# Nanobody substitutions against a Rhodococcus transcriptional regulator

A strand valine, its backbone open to hydrogen bonding, marked the site on this target, a transcriptional regulator from Rhodococcus. Beside the strand lay two helical stretches rich in small side chains.

Target sequence: MSADSDLPRHPLLGLDDVVHQKTRLAILTLLGDGIEVDFSFLRSTLGLTDGNLGRHLEILATAGYIAVRKSYNGRRVLSWVRITESGRLALAAEANALRALLHPFTAPLTPGGEQHPD

Starting nanobody (VHH): DVQLVESGGGLVQPGGSLRLSCAASGDIISKSAMGWYRQAPGKQRELVATITRTGTPLYADSVKGRFTISRDNAKNTVYLQMNSLRPEDTAVYYCNANLAVSGGETYDYWGQGTLVTVSS

Predicted structure:
């Protein structure tokens, strides 16, 4: 059986597993305009444990979607997080993939262009 | 130490194609998100394409459908295939590796760049 050679990809397969996880999606949208925030701000805002947030930040950083820098205040180490250009692109691509996935179940969106094709 | 070396730039006519290569020293490619950036004369450097450590590509809108980023782990190399080239694609193209290290910090490494000129 060779039925799998030319099958169209389901729209779900176009979703980015790194971005699509609810916590990581929330992190990226929170950082969306390129603000730099520290670890404590993210933890408090998202209601996460230190370990859970740390793991998600590691996954995002490994993908190149966030930049993380360390700073020192006496003996304390502060982690500062911002979205990268790659992360902003990935977030936009995820939003487009979700829109395509959900299109059959929603009303048509208002067109963003100035012209109406015939 | 990480060393990124680009090659494949040159002069090409509009509508033509070029393939850029980026070779990395050591095992950096398997551990990094990789990217191509470009800087045209008088402009800020801009993102062209990235590919995650696991192979997911992303493109700037200006190059979607014309450019393809890929990686070849066997050759320790990242490529940018550029088709249907336009004069506005003229720039120096830079390879980038974004490495996340233990402890969570991230680092960017850059190549020296390769010039692409699209002119009739």
């Amino acid at each position: 059986m060779s039925a799998d050679s030319d099958l169209p990809r389901h729209p779900l397969l176009g979703l980015d597993d790194v971005v699509h996880q609810k916590t990581r999606l929330a992190i990226l949208t929170l950082l969306g305009d390129g603000i730099e925030v520290d670890f404590s701000f993210l933890r408090s805002t998202l209601g996460l444990t230190d370990g859970n947030l740390g793991r998600h930040l590691e996954i995002l950083a490994t993908a190149g979607y966030i930049a993380v820098r360390k700073s020192y205040n006496g003996r304390r180490v502060l982690s500062w997080v911002r979205i990268t250009e790659s992360g902003r692109l990935a977030l936009a691509a995820e939003a487009n993939a979700l829109r395509a996935l959900l299109h059959p179940f929603t009303a048509p969106l208002t067109p963003g262009g100035e012209q109406h094709p015939d | 130490d990480v060393q990124l070396v680009e090659s494949g730039g040159g002069l090409v006519q509009p509508g033509g194609s070029l393939r850029l290569s980026c070779a990395a020293s050591g095992d950096i490619i398997s551990k990094s998100a990789m990217g191509w950036y470009r800087q045209a004369p008088g402009k800020q450097r801009e993102l062209v394409a990235t590919i995650t450590r696991t192979g997911t590509p992303l493109y700037a809108d200006s190059v979607k459908g014309r450019f393809t980023i890929s990686r070849d782990n066997a050759k320790n190399t990242v490529y940018l295939q550029m088709n249907s080239l336009r004069p506005e694609d003229t720039a120096v193209y830079y390879c980038n590796a974004n490495l996340a290290v233990s402890g969570g910090e991230t680092y960017d490494y850059w190549g020296q760049g390769t010039l692409v000129t699209v002119s009739s």

All structures and changes in binding were computed, and none was checked by experiment. Residues are numbered sequentially along each chain, not by an antibody scheme.

In the starting model, the binder's CDR3 paired with that valine, V68, and reached target A61, R69 and K70. CDR2 met target T62, Y65, S86, L89 and A90, while the binder's framework residue L47 rested on target E85, S86 and L89. Each candidate was built on the best design so far, called the reference, and compared with it.

## 1. T50V

Modelling placed T50V below the reference. In CDR2, T50 had rested against target S86 and hydrogen bonded to it. Valine has a similar shape but no hydroxyl, so the loss of a polar partner for the serine may have been the cost. No reliable pose emerged to confirm this, and T50 stayed.

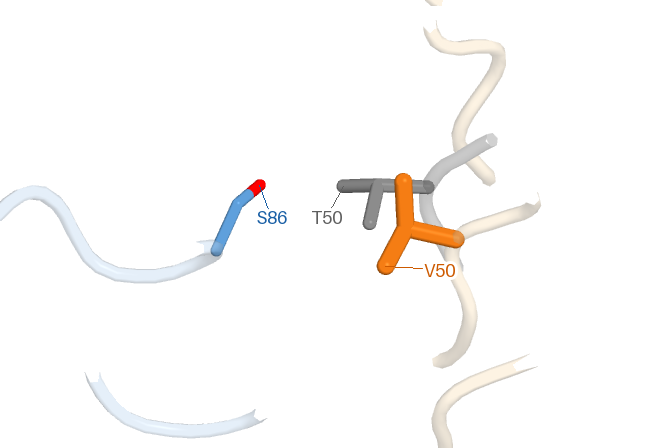
T50V beside target S86, with the old side chain in gray, the new one in orange and the target in blue. Here and below, any dashes link polar atoms that lie close in one sampled model; a bond that most other predictions lack is treated as absent in the text.

## 2. T106F

T106F was expected to weaken binding. In CDR3, T106 had touched target A61 and held the V68 backbone through both its own backbone and its hydroxyl. Phenylalanine cannot make the side-chain bond, and its ring may have crowded the paired backbones. The candidate could not be placed with confidence and was dropped.

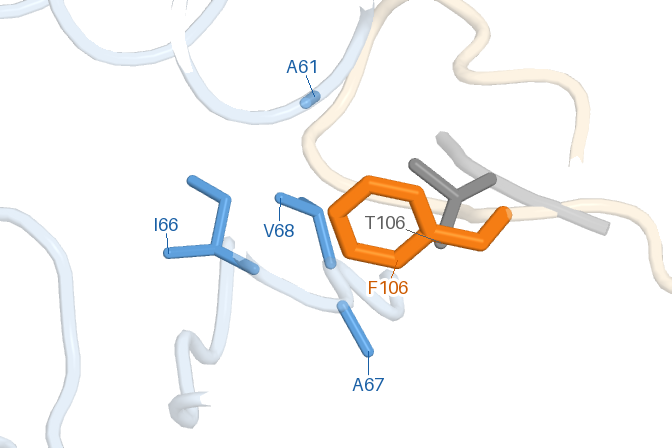
T106F laid onto the earlier design's pose, with target A61, I66, A67 and V68.

## 3. T50N

Predicted binding with T50N improved. Asparagine still lay against target S86, but the threonine's hydrogen bond was gone, as was the contact between binder T52 and target Y65. These losses did not explain the gain, though they showed that this particular hydrogen bond was dispensable. The candidate became the reference.

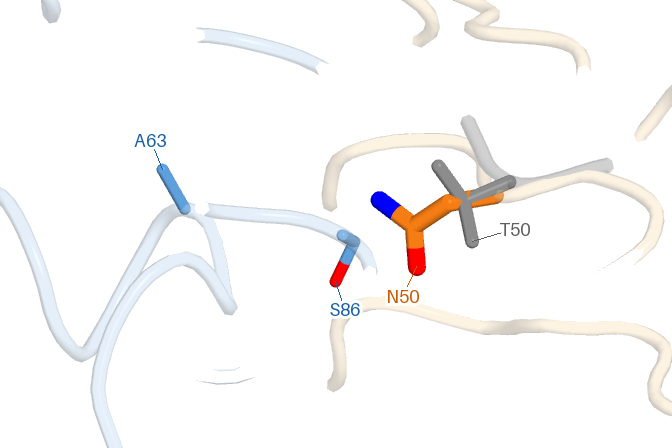
T50N with target A63 and S86.

## 4. E105D

Where E105D was made, computed affinity fell sharply. In the reference, E105 of CDR3 lay along target R69 and K70 and hydrogen bonded to the K70 backbone. The candidate had no dependable pose. Aspartate keeps the negative charge but is one methylene shorter, which suggested that reach mattered beside these basic residues. E105 was retained.

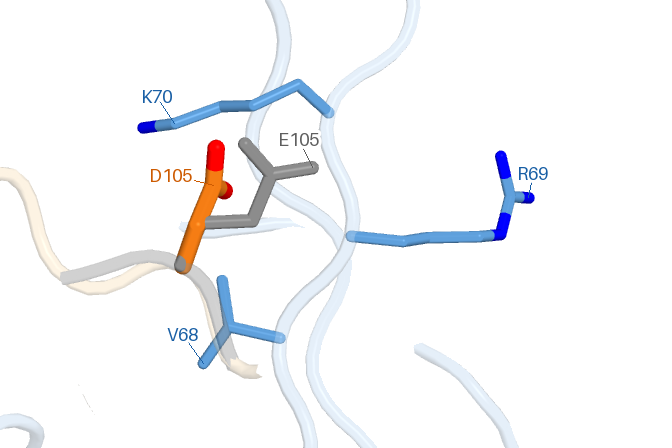
E105D with target V68, R69 and K70.

## 5. R53M + Y59I

Against the reference, R53M + Y59I was predicted to bind more strongly. In CDR2, R53 had only grazed target T62, whereas methionine settled against it, perhaps because a flexible, uncharged chain suited the threonine's methyl group. Position 59 brushed target L89 both before and after. Neither substitution was tried alone, so neither could take the credit, and both were carried forward.

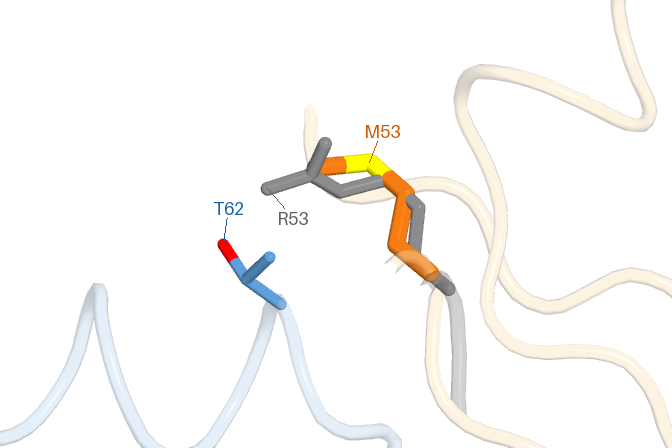
R53M with target T62.

## 6. I59T + T106I

The computed ranking put I59T + T106I far below the reference. Binder I59 had made only glancing contact with target L89, while T106 sat against target A61 and A67 and bonded to the V68 backbone. Losing the hydroxyl at 106 seemed the likelier cause, but the candidate gave no trustworthy pose and the two effects were not separated. Both substitutions were discarded.

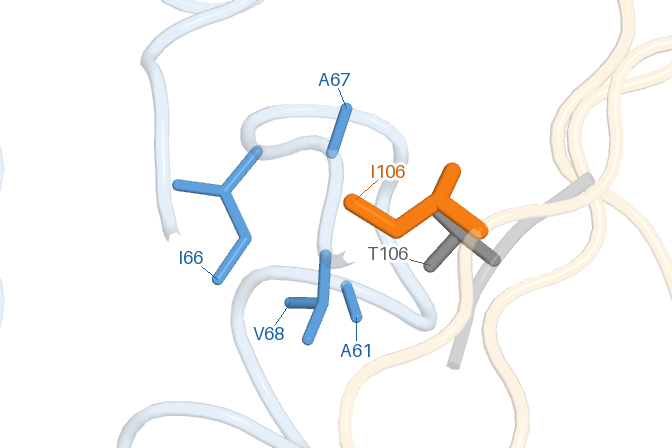
T106I laid onto the earlier design's pose, with target A61, I66, A67 and V68.

## 7. N50T

The reversion N50T was expected to weaken binding. Threonine kept the contact with target S86 and regained its hydrogen bond, but binder T52 lost its contact with target A63. Asparagine was thus preferred in two backgrounds, possibly because it let the neighbouring part of CDR2 sit better on the target. N50 remained.

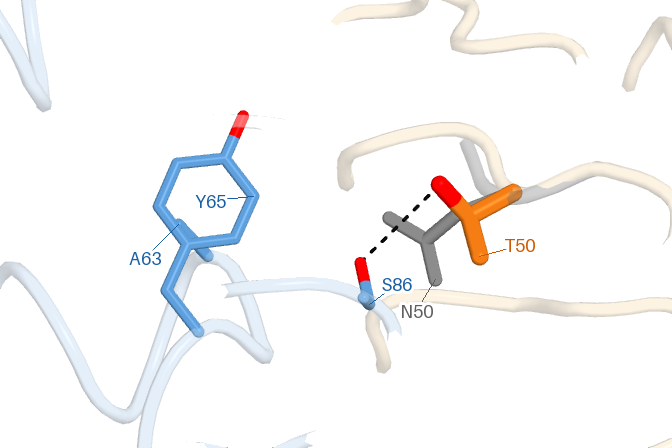
N50T with target A63, Y65 and S86.

## 8. G103S

Modelled binding with G103S improved. This CDR3 position hydrogen bonded to target K70 through its backbone before and after, so the contacts offered no explanation. Serine allows fewer backbone conformations than glycine and may have steadied the loop. S103 joined the reference.

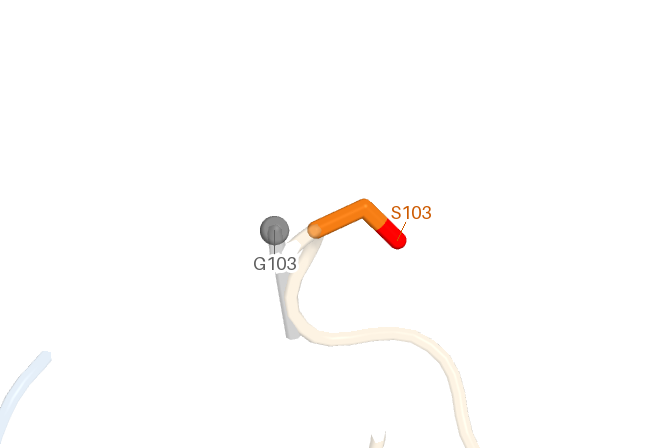
G103S, with no target residue near enough to be drawn.

## 9. S103D

Where S103D was made, predicted affinity slipped. The backbone hydrogen bond to target K70 survived, but the aspartate gained no salt bridge to that lysine, and binder T106 lost contact with target A61. The charged side chain may have shifted the loop without earning anything in return. S103 was kept.

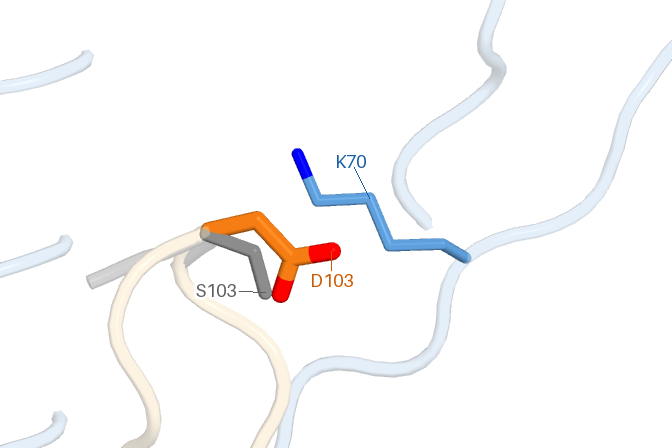
S103D with target K70.

## 10. N50D + L58D

Compared with the reference, N50D + L58D was far weaker in the prediction. Binder N50 had lain against target S86, and L58 had covered target L89 and A90 on the same helix. No convincing complex was obtained. Burying a carboxylate on such nonpolar surface is usually costly, and two nearby negative charges may also have repelled each other. The blame could not be divided, and neither substitution was kept.

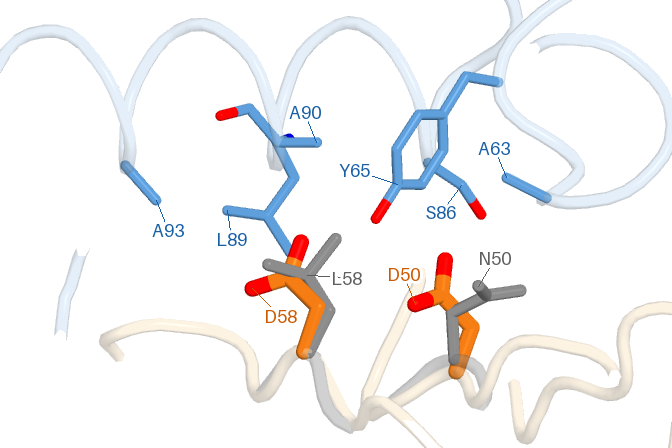
N50D + L58D laid onto the earlier design's pose, with target A63, Y65, S86, L89, A90 and A93.

## 11. A33M + G104N

Modelling ranked A33M + G104N far below the reference. A33 in CDR1 had skimmed target T62, A63 and G64, and G104 in CDR3 had just reached target V68. Both substitutions enlarged small residues close to the target, so crowding was plausible, as was the loss of a turn that needed glycine. With the pose uncertain, the cause stayed open, and the pair was dropped.

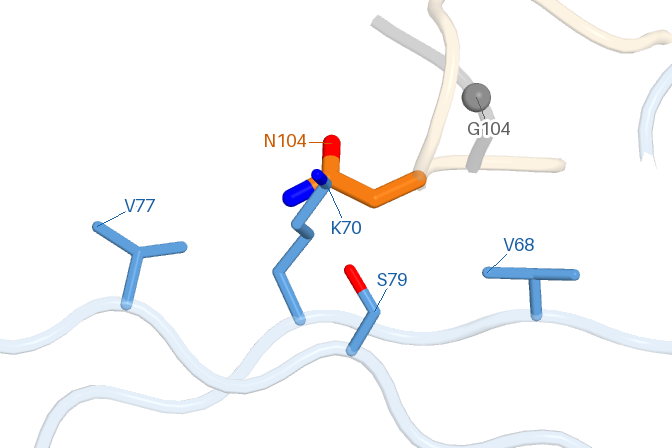
G104N laid onto the earlier design's pose, with target V68, K70, V77 and S79.

## 12. L58F + A100L

L58F + A100L was expected to leave binding about the same. Phenylalanine at 58 covered target L89 and A90 as leucine had. In CDR3, leucine at 100 kept the alanine's contact with target A61 and added T62, but binder T106 came away from target A61 and A67. The gained and lost packing may have cancelled out. The reference stayed unchanged.

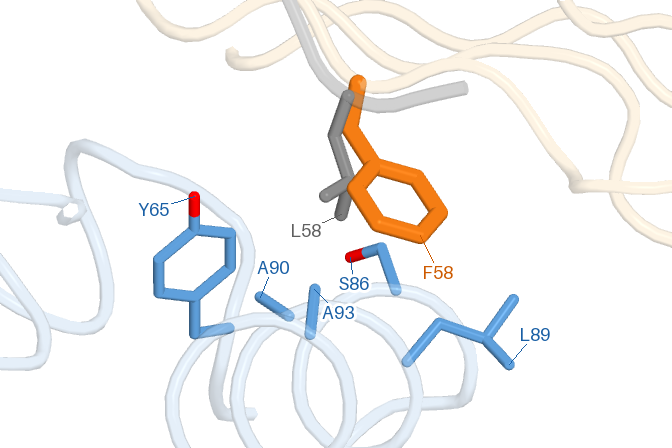
L58F with target Y65, S86, L89, A90 and A93.

## 13. T106V

Computed binding with T106V worsened greatly. Valine nearly matches threonine in shape and could in principle have filled the same space by target A61 and A67, yet no reliable pose was found. It has a methyl in place of the hydroxyl, which pointed to the side-chain hydrogen bond with the target's V68 backbone as the important loss. T106 stayed.

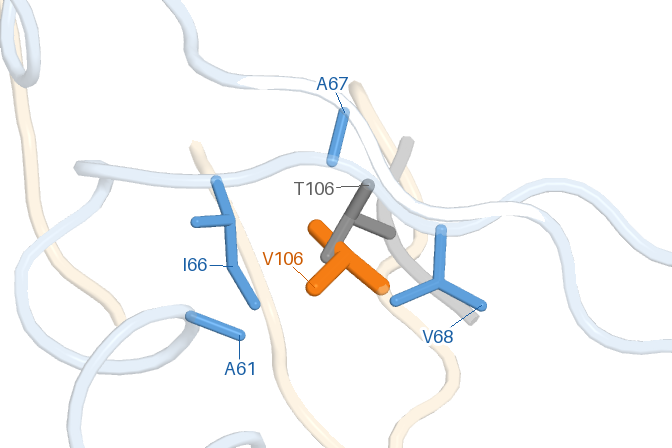
T106V with target A61, I66, A67 and V68.

## 14. T106S

Where T106S was made, predicted affinity dropped steeply. Serine retains a hydroxyl that could bond to target V68, but lacks the methyl that probably helped T106 fit against target A61 and A67 and orient that hydroxyl. This candidate also lacked a dependable pose and was set aside. Together with T106V, it implied that the position needed both of threonine's groups.

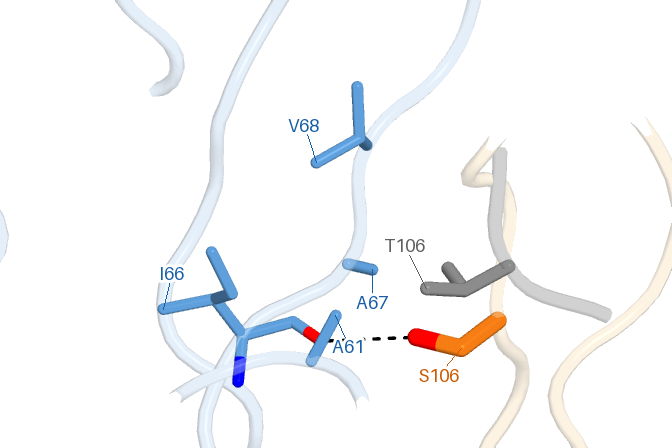
T106S with target A61, I66, A67 and V68.

## 15. N98H

Relative to the reference, N98H was modelled as the stronger binder. In CDR3, N98 had been only marginally in touch with target A61, G64 and I66. Histidine lay against target G64 and A67 and hydrogen bonded to the I66 backbone. Its flat, polar ring probably suited a spot where small target residues left the main chain accessible. H98 was carried forward.

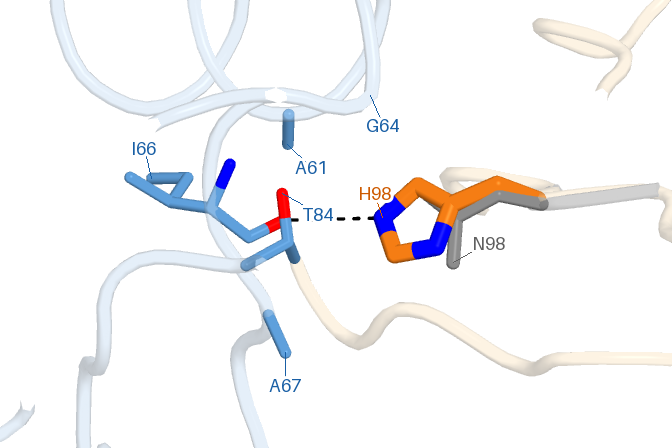
N98H with target A61, G64, I66, A67 and T84.

## 16. N50D + T52G

The prediction placed N50D + T52G far below the reference. In CDR2, N50 had rested on target S86 and T52 on target A63, and the candidate could not be positioned reliably. Glycine removed a contacting side chain and may have loosened the loop, while aspartate added a charge with no evident partner. Both candidates containing N50D fared badly, but it was never tested alone. Neither substitution was adopted.

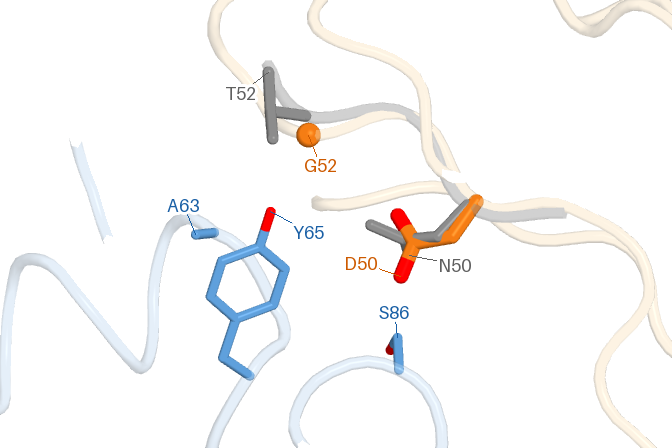
N50D + T52G laid onto the earlier design's pose, with target A63, Y65 and S86.

## The final design

The best design was candidate 15, which carried T50N + R53M + Y59I + N98H + G103S. It was predicted to bind far better than the starting nanobody, and its interface was modelled with confidence.

Final sequence: DVQLVESGGGLVQPGGSLRLSCAASGDIISKSAMGWYRQAPGKQRELVANITMTGTPLIADSVKGRFTISRDNAKNTVYLQMNSLRPEDTAVYYCNAHLAVSSGETYDYWGQGTLVTVSS

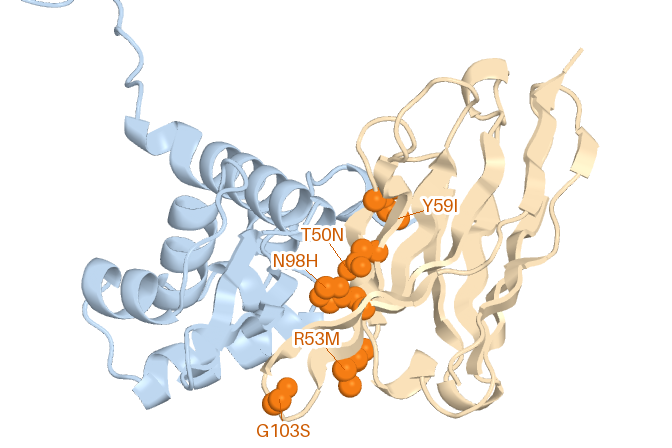
The whole final complex, with the target in pale blue, the binder in pale orange and the side chains that differ from the start as orange spheres.

## What this target wanted from a binder

Along the target strand from I66 to K70, the predictions favored a CDR3 that combined hydrogen bonds to the backbone with close packing. Binder position 106 called for threonine, bonded to target V68 and fitted against A61 and A67. Histidine was preferred to asparagine at 98, where it reached the target's I66 backbone, and glutamate to aspartate at 105, beside target R69 and K70. At 103, which bonded through its main chain, serine did better than glycine or aspartate.

On the helices, the favored side chains were uncharged: asparagine at binder 50 against target S86, threonine at 52 against A63, and a hydrophobic residue at 58 over L89 and A90. Framework L47, never varied, lay on target E85, S86 and L89 and bonded to E85 through its backbone. Binder M53 and I59 helped as a pair, whereas enlarging 58 and 100 together brought no net gain.

The predictions argued against replacing binder T106, shortening E105 or putting valine at 50. They also disfavored every candidate that introduced an aspartate, and the one that enlarged A33 and G104 together, although paired substitutions could be judged only as pairs.